Biochemist: The target's only arginine sits on a strand at this site, just ahead of a proline-rich stretch. The protein is the molybdopterin synthase sulfur carrier subunit from Pezizomycotina, and the binder is a nanobody.

Target sequence: MSTSTTFQIHYFASASTYTGKQTERLPAPLPLPQLFDTLESMYPGIKEKVLTSCGVSLGDEYVDVEADIQVMIHPGDEVAVIPPVSSG

Starting nanobody: EVQLVESGGGLVQPGGSLRLSCAASGFTSPIDVMGWFRQAPGQEREFVALINVAFGATDYSDSAKGRFTISRDNAKNTVYLQMNSLKPEDTGVYFCAAGVLEETDEDDEEQQYWGQGTQVTVSS

Folding the sequences together gives this model.
């Protein structure tokens, strides 16, 4: 049980570049399907330019932000936004 | 001045219900999260329920799930905890909490505000 009211999010590669951060805390609880809209409100354009190609992990498991509609990000959780490696 | 004012506590028999209220005032930044924690004598304060103000998303401790419901009146910055099927182990002081997450140039800051608490006693 935690007294925290936030979760930790980590940005890699182009996600880090777009946000200008490696990590930050965000308010919890947050439904997983609302993660991308939350990030879009904070960083306009990130959904289309970065997030559409990203994987997301919650703890040490990859999750599907659109399909895992019943997953909740709880206070104290760790989330990572992981863009793919492009060839080029 | 920032204030969180709880009300609605009291003495109730096992199986009974109580509705707690928490009114927030004096905040200059938007509240991001509101909720309830409780503390029994000699115990650490424990999580009961939280609500994300922007999305209305709720989270509950295992002991609260199915029995307690957190809700919010957006117009009044007031959060409620409806407690049903109360048990003696629910006895304690219930504190309202508000989280304000303020981004600085270097780090995010979480500011937590707490009410004075309202006593809930479940006993026959």
């Amino acid at each position: 049980m935690s007294t925290s009211t936030t979760f930790q999010i980590h940005y890699f590669a182009s996600a880090s570049t777009y946000t200008g951060k490696q990590t930050e805390r965000l308010p919890a609880p947050l439904p997983l399907p609302q993660l991308f809209d939350t990030l879009e409100s904070m960083y306009p354009g990130i959904k289309e330019k970065v997030l559409t190609s990203c994987g997301v992990s919650l703890g040490d498991e990859y999750v599907d932000v659109e399909a895992d509609i019943q997953v909740m990000i709880h206070p104290g959780d760790e989330v990572a936004v992981i863009p793919p490696v492009s060839s080029g | 001045e920032v204030q969180l004012v709880e009300s609605g506590g009291g003495l109730v028999q096992p199986g009974g219900s109580l509705r707690l209220s928490c009114a927030a005032s004096g905040f200059t930044s938007p509240i991001d999260v509101m909720g309830w924690f409780r503390q029994a004598p000699g115990q650490e304060r424990e999580f009961v329920a939280l609500i994300n103000v922007a999305f209305g998303a709720t989270d509950y401790s295992d002991s609260a799930k199915g029995r307690f419901t957190i809700s919010r009146d957006n117009a009044k910055n007031t959060v409620y905890l409806q407690m049903n099927s109360l048990k003696p182990e629910d006895t304690g002081v219930y504190f309202c909490a508000a989280g304000v997450l303020e981004e600085t140039d270097e780090d995010d800051e979480e500011q937590q505000y707490w009410g004075q608490g309202t006593q809930v006693t479940v006993s026959s």

Structural biologist: All structures and outcomes here are computed predictions, untested by experiment. Numbering runs sequentially along each chain, without an antibody scheme. Each step makes one nanobody substitution in the running best and is compared with that design.

Biochemist: What does Val33Leu do in CDR1?

Structural biologist: Val33 rests against the target's Thr5, Pro27 and Ala28. With leucine, the design is a far poorer predicted binder. It cannot be placed reliably, perhaps because the longer side chain lacks room.

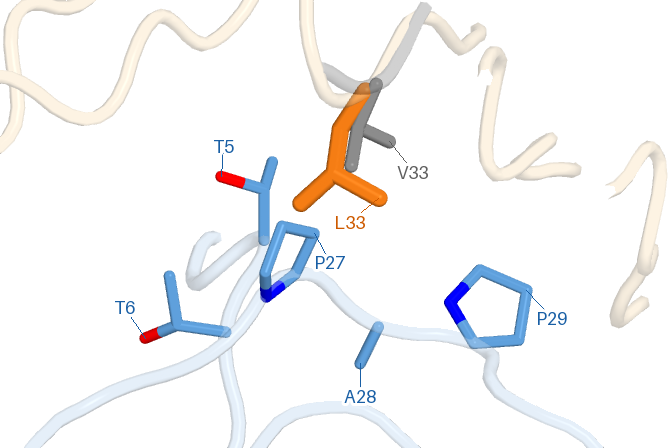
Val33Leu overlaid on the earlier pose, with the old side chain gray, the new one orange and target Thr5, Pro27 and Ala28 blue. Here and below, any dashes link polar atoms that lie close in one sampled model; a bond that most other predictions lack is treated as absent in the text.

Biochemist: And Phe55Val in CDR2?

Structural biologist: Phe55 touches target Leu30 and Gln34. Valine makes a better predicted binder, which becomes the running best. It keeps only Leu30, but binder Asn52 gains a hydrogen bond to the target's Pro27 backbone, and binder Ala57 meets target Pro29. A smaller residue may let the loop settle closer.

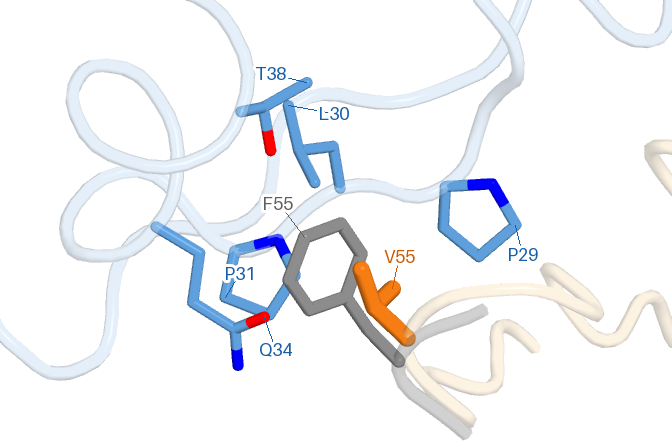
Phe55Val beside target Leu30 and Gln34.

Biochemist: What about Leu50Phe, also in CDR2?

Structural biologist: Leu50 lies against target Thr5 and Pro75. This variant is a much poorer predicted binder. Its placement is uncertain, suggesting that the ring is hard to accommodate.

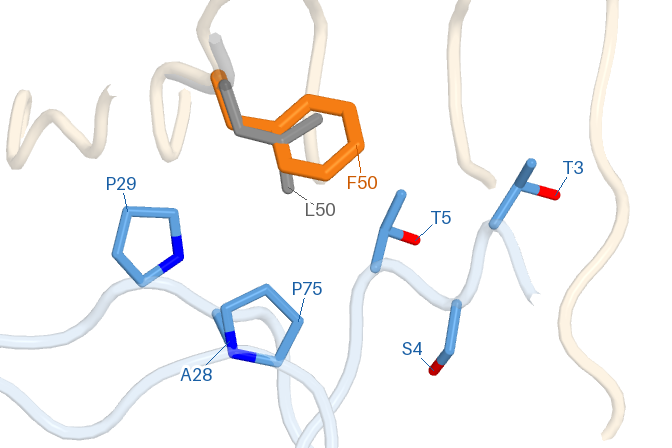
Leu50Phe with target Thr5 and Pro75.

Biochemist: How does Gly99Phe fare in CDR3?

Structural biologist: Gly99 only grazes target Thr5. The result is a better predicted binder, so phenylalanine is carried forward. Its ring covers Thr5, probably filling space that glycine leaves empty, although binder Glu110 loses its contacts with target Thr6.

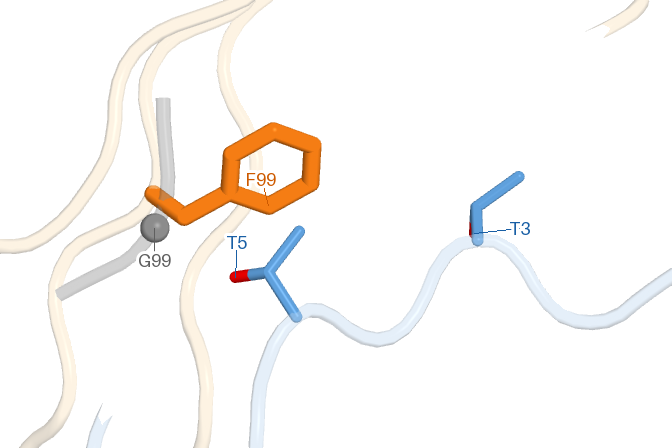
Gly99Phe near target Thr3 and Thr5.

Biochemist: What happens with Thr58Ala in CDR2?

Structural biologist: Thr58 brushes target Pro29 and Met72. Predicted binding is about the same, and threonine stays. Alanine is equally peripheral, so this side chain probably contributes little.

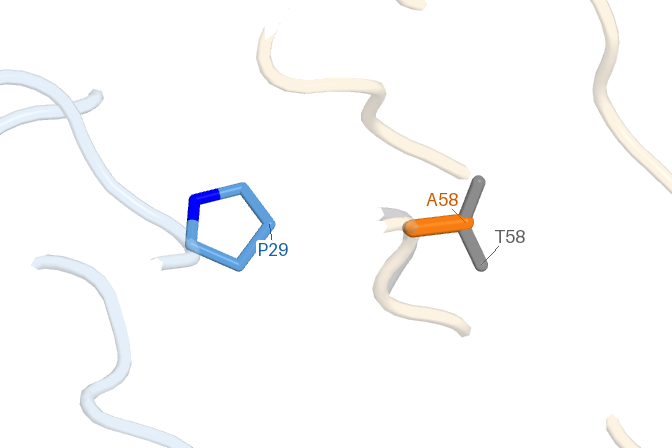
Thr58Ala beside target Pro29.

Biochemist: And Glu110Leu in CDR3?

Structural biologist: Glu110 hydrogen-bonds to target Ser4 and Thr5, including the Thr5 backbone. Leucine leaves a far poorer predicted binder. It touches target Thr5 and Thr6, but a hydrocarbon side chain cannot replace those bonds, which likely explains the drop. Binder Leu101 also loses packing.

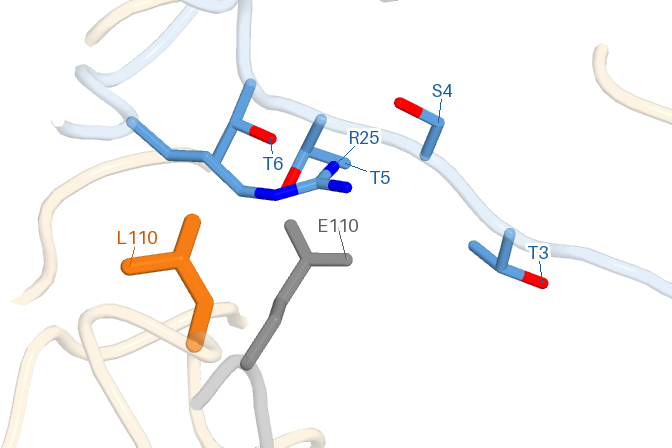
Glu110Leu with target Ser4, Thr5 and Thr6.

Biochemist: What does reversing a CDR3 charge with Asp108Lys do?

Structural biologist: Asp108 sits near the target's similarly charged Glu24 and both touches and hydrogen-bonds to its Arg25. The variant is a comparable predicted binder and is not kept. A backbone hydrogen bond to Arg25 survives, and relief of repulsion may offset the lost contacts.

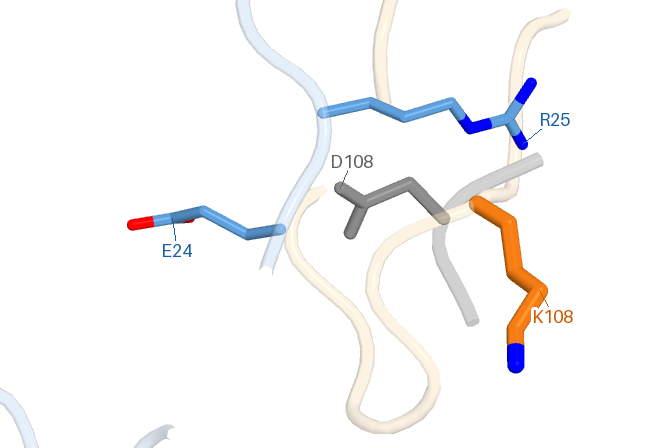
Asp108Lys near target Glu24 and Arg25.

Biochemist: How about Leu101Trp in the same loop?

Structural biologist: Leu101 nestles against target Thr6, Leu26 and Pro27. A much poorer predicted binder results. Tryptophan reaches target Thr6 and Arg25 but leaves Leu26 and Pro27, and binder Asp108 and Glu110 lose hydrogen bonds. The ring seems too bulky.

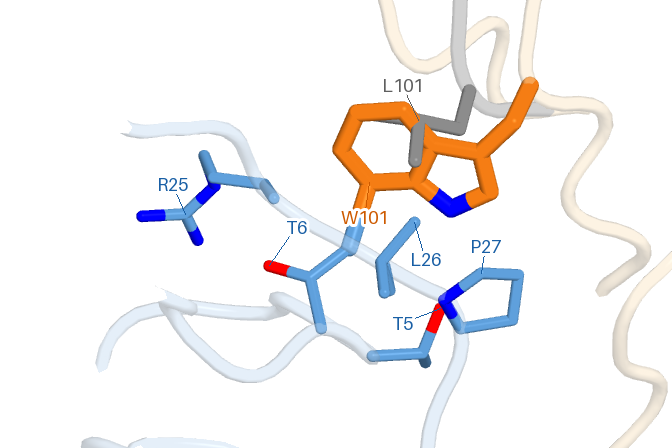
Leu101Trp with target Thr6, Arg25, Leu26 and Pro27.

Biochemist: And Leu101Thr?

Structural biologist: Replacing that same leucine with threonine gives a poorer predicted binder, though the drop is smaller. Threonine scarcely reaches target Thr6 and Arg25. Together, these steps suggest that the spot suits a medium-sized hydrophobic residue.

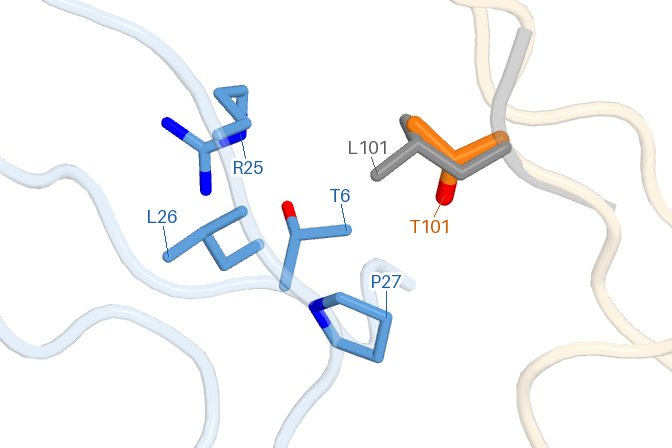
Leu101Thr with target Thr6, Arg25, Leu26 and Pro27.

Biochemist: What comes of Ala57Ile in CDR2?

Structural biologist: Ala57 contacts target Pro29, Pro31 and Met72. The isoleucine version is a far poorer predicted binder. It retains Pro31 and Met72 but loses Pro29, so its branched bulk may prevent a close approach.

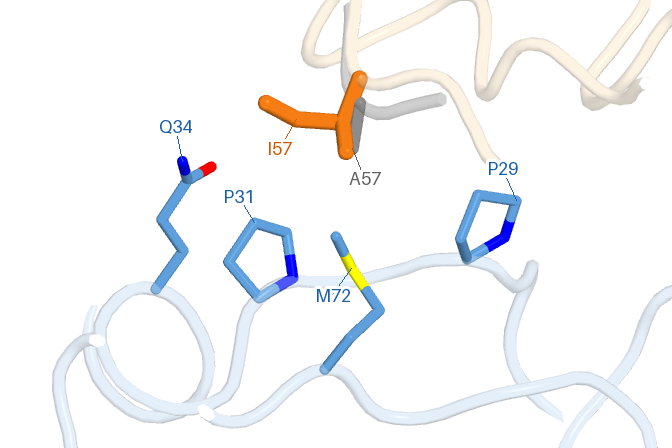
Ala57Ile among target Pro29, Pro31 and Met72.

Biochemist: Back in CDR1, what about Val33Tyr?

Structural biologist: In the running best, Val33 leans on target Thr5. Tyrosine makes this a much poorer predicted binder. As with leucine, no dependable arrangement emerges, consistent with limited space.

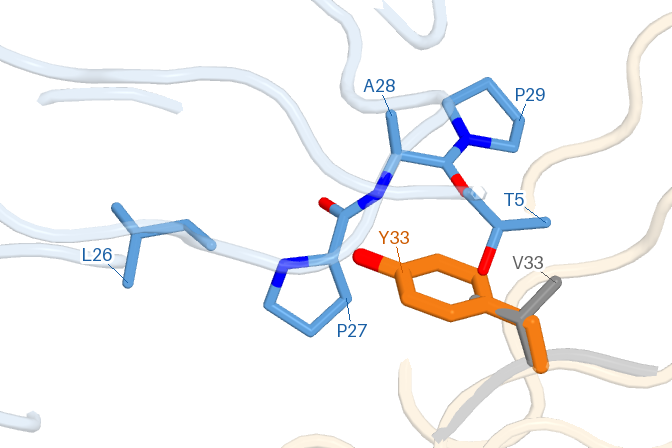
Val33Tyr overlaid on the earlier pose, near target Thr5, Pro27 and Ala28.

Biochemist: And Gln111Phe in CDR3?

Structural biologist: Gln111 has no consistent contact with the target. With phenylalanine, the design is a poorer predicted binder. The ring reaches target Thr5 and other CDR3 contacts appear, but binder Leu50, Asp59 and Leu101 each lose some packing. It may compete for an already occupied surface.

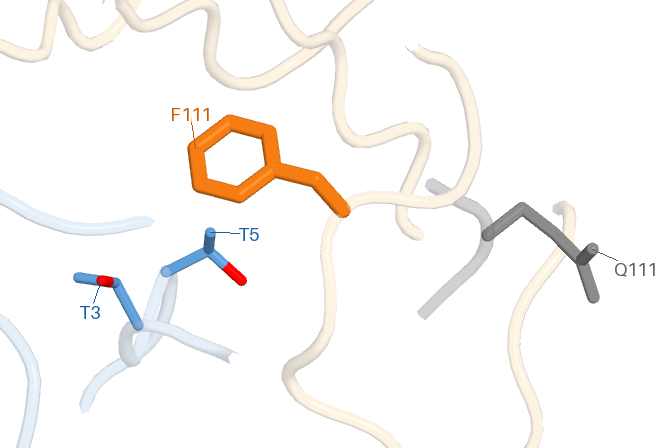
Gln111Phe near target Thr3 and Thr5, with the old binder overlaid on the new pose.

Biochemist: What does Asn52Phe do in CDR2?

Structural biologist: Asn52 lies against target Pro29 and hydrogen-bonds to its backbone. The substitution yields a far poorer predicted binder, with no reliable placement. Phenylalanine is larger and cannot donate that bond, and either difference could matter.

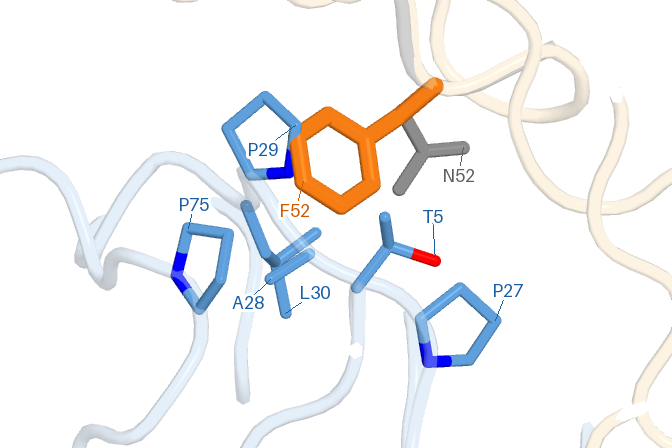
Asn52Phe overlaid on the earlier pose, beside target Pro27, Ala28 and Pro29.

Biochemist: How does Glu103Lys turn out in CDR3?

Structural biologist: Glu103 forms a salt bridge with target Lys21 but sits close to target Glu24. The lysine variant is a better predicted binder and becomes the running best. It pairs with Glu24 and hydrogen-bonds to the target's Arg25 backbone, while binder Glu110 gains a salt bridge with Arg25. These gains apparently outweigh the like charge now near Lys21 and a backbone bond lost by binder Asp108.

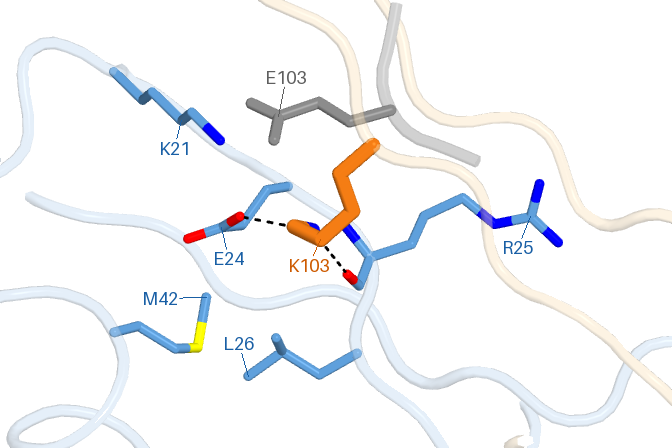
Glu103Lys with target Lys21, Glu24 and Arg25.

Biochemist: And Asp59Trp in CDR2?

Structural biologist: Asp59 touches target Pro29 and His74, hydrogen-bonding to the histidine. Here the result is a much poorer predicted binder. Tryptophan lies on target Ala28 and Pro29, the nanobody shifts, and its Glu110 salt bridge disappears. Added bulk and the loss of His74 probably both contribute.

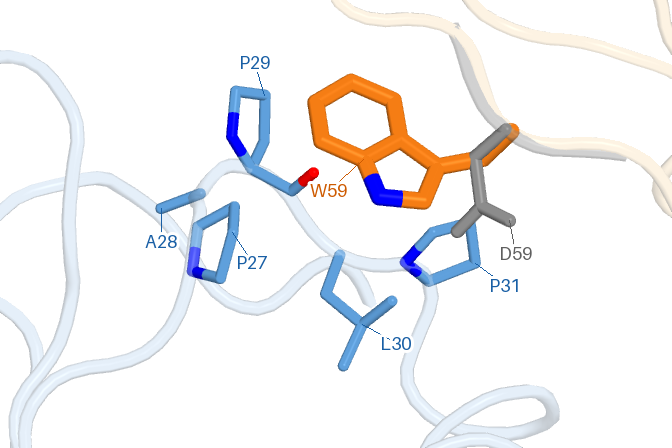
Asp59Trp near target Ala28 and Pro29, with the old binder overlaid on the new pose.

Biochemist: What does adding a hydroxyl through Phe99Tyr do?

Structural biologist: Phe99 now spans target Thr3 and Thr5. Tyrosine gives a poorer predicted binder. It keeps only Thr5, although framework Trp114 picks up target Met1. Accommodating the hydroxyl may draw the ring off Thr3.

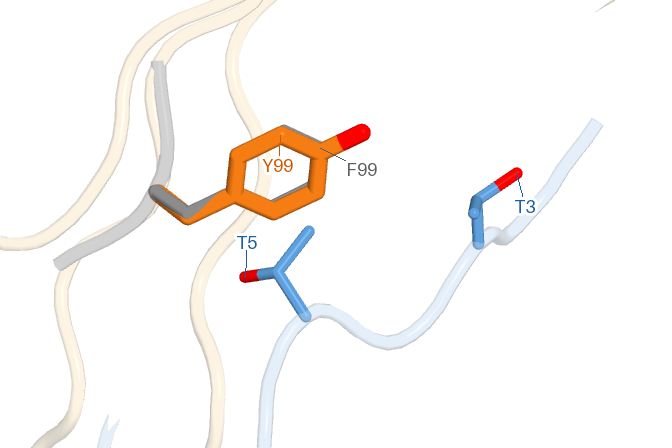
Phe99Tyr beside target Thr3 and Thr5.

Biochemist: How does Val33Leu behave in the current running best?

Structural biologist: Val33 still rests on target Thr5, and leucine again makes a far poorer predicted binder. This time it can be placed, touching target Thr5 and Pro27, but binder Glu110 loses its salt bridge and its bond to the Thr5 backbone. Extra bulk here seems to disturb contacts elsewhere.

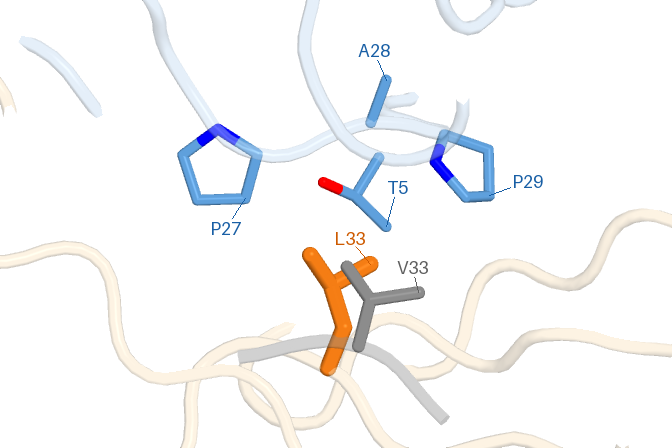
Val33Leu with target Thr5 and Pro27.

Biochemist: And Leu50Phe in this background?

Structural biologist: Leu50 now contacts just target Thr5. The variant is a poorer predicted binder, less severely than before. The ring keeps Thr5 and adds target Pro75, so the contacts alone do not explain the decline.

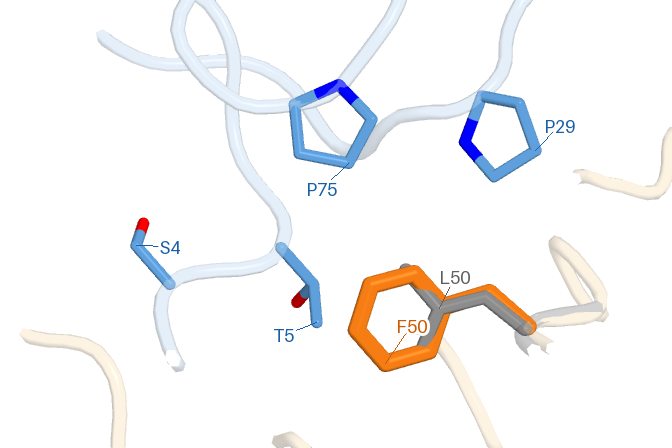
Leu50Phe near target Thr5 and Pro75.

Biochemist: What about Glu110Thr?

Structural biologist: Glu110 lies along target Ser4 and Thr5, hydrogen-bonds to Thr5 and pairs with target Arg25. With threonine, the nanobody is a poorer predicted binder. It only skims target Thr5 and Thr6, and binder Gln112 loses its bond to the target's Thr3 backbone. Though polar, threonine presumably lacks the necessary reach and charge.

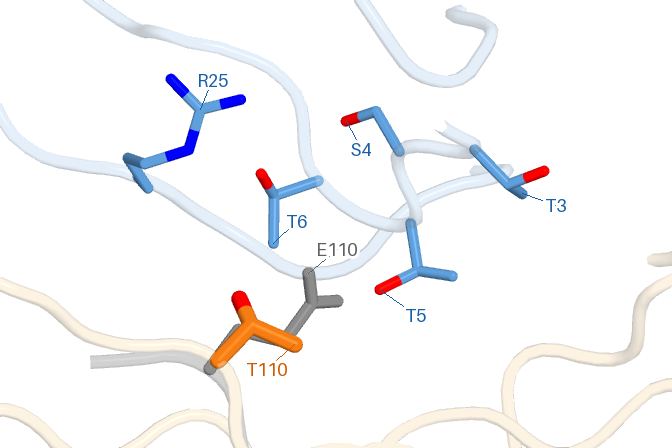
Glu110Thr with target Thr3, Ser4, Thr5, Thr6 and Arg25.

Biochemist: Which design ranks highest overall?

Structural biologist: The one combining Phe55Val, Gly99Phe and Glu103Lys. It is a far better predicted binder than the start, with a confidently modelled interface.

Final sequence: EVQLVESGGGLVQPGGSLRLSCAASGFTSPIDVMGWFRQAPGQEREFVALINVAVGATDYSDSAKGRFTISRDNAKNTVYLQMNSLKPEDTGVYFCAAFVLEKTDEDDEEQQYWGQGTQVTVSS

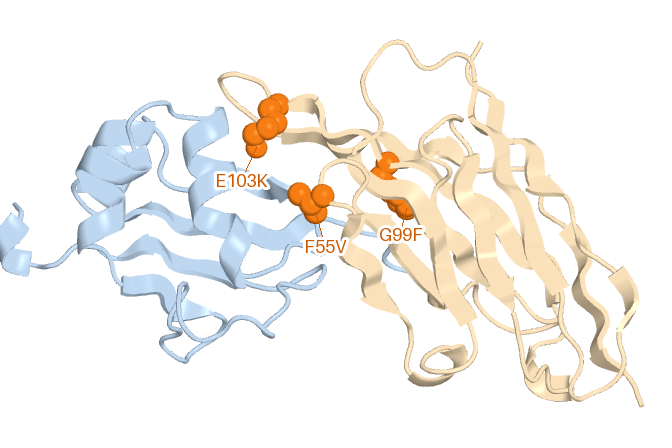
The whole final complex, with the target pale blue, the binder pale orange and the side chains from Phe55Val, Gly99Phe and Glu103Lys as orange spheres.

Biochemist: So what does this target want from a binder?

Structural biologist: Along the target's threonine-rich N-terminal stretch, the predictions favor phenylalanine at binder position 99, valine at 33 and leucine at 50, with glutamate at 110 to hydrogen-bond to target Thr5 and pair with target Arg25. On the strand carrying that arginine, they favor leucine at binder position 101 for packing and lysine at 103 facing target Glu24.

Around the target's proline-rich loop, they prefer compact binder side chains, valine at 55 and alanine at 57. Binder Asn52 and Asp59 supply hydrogen bonds to the target's Pro29 backbone and His74, respectively. Binder positions 58 and 108 each tolerate the one alternative tried.

The predictions argue against added bulk at binder positions 33, 50, 52, 57, 59 and 111, tyrosine at 99, a much larger or a small polar residue at 101, and leucine or threonine at 110. An added ring appears to pay off where glycine leaves a gap, while the rest of this surface seems to reward close size matching and intact hydrogen bonds.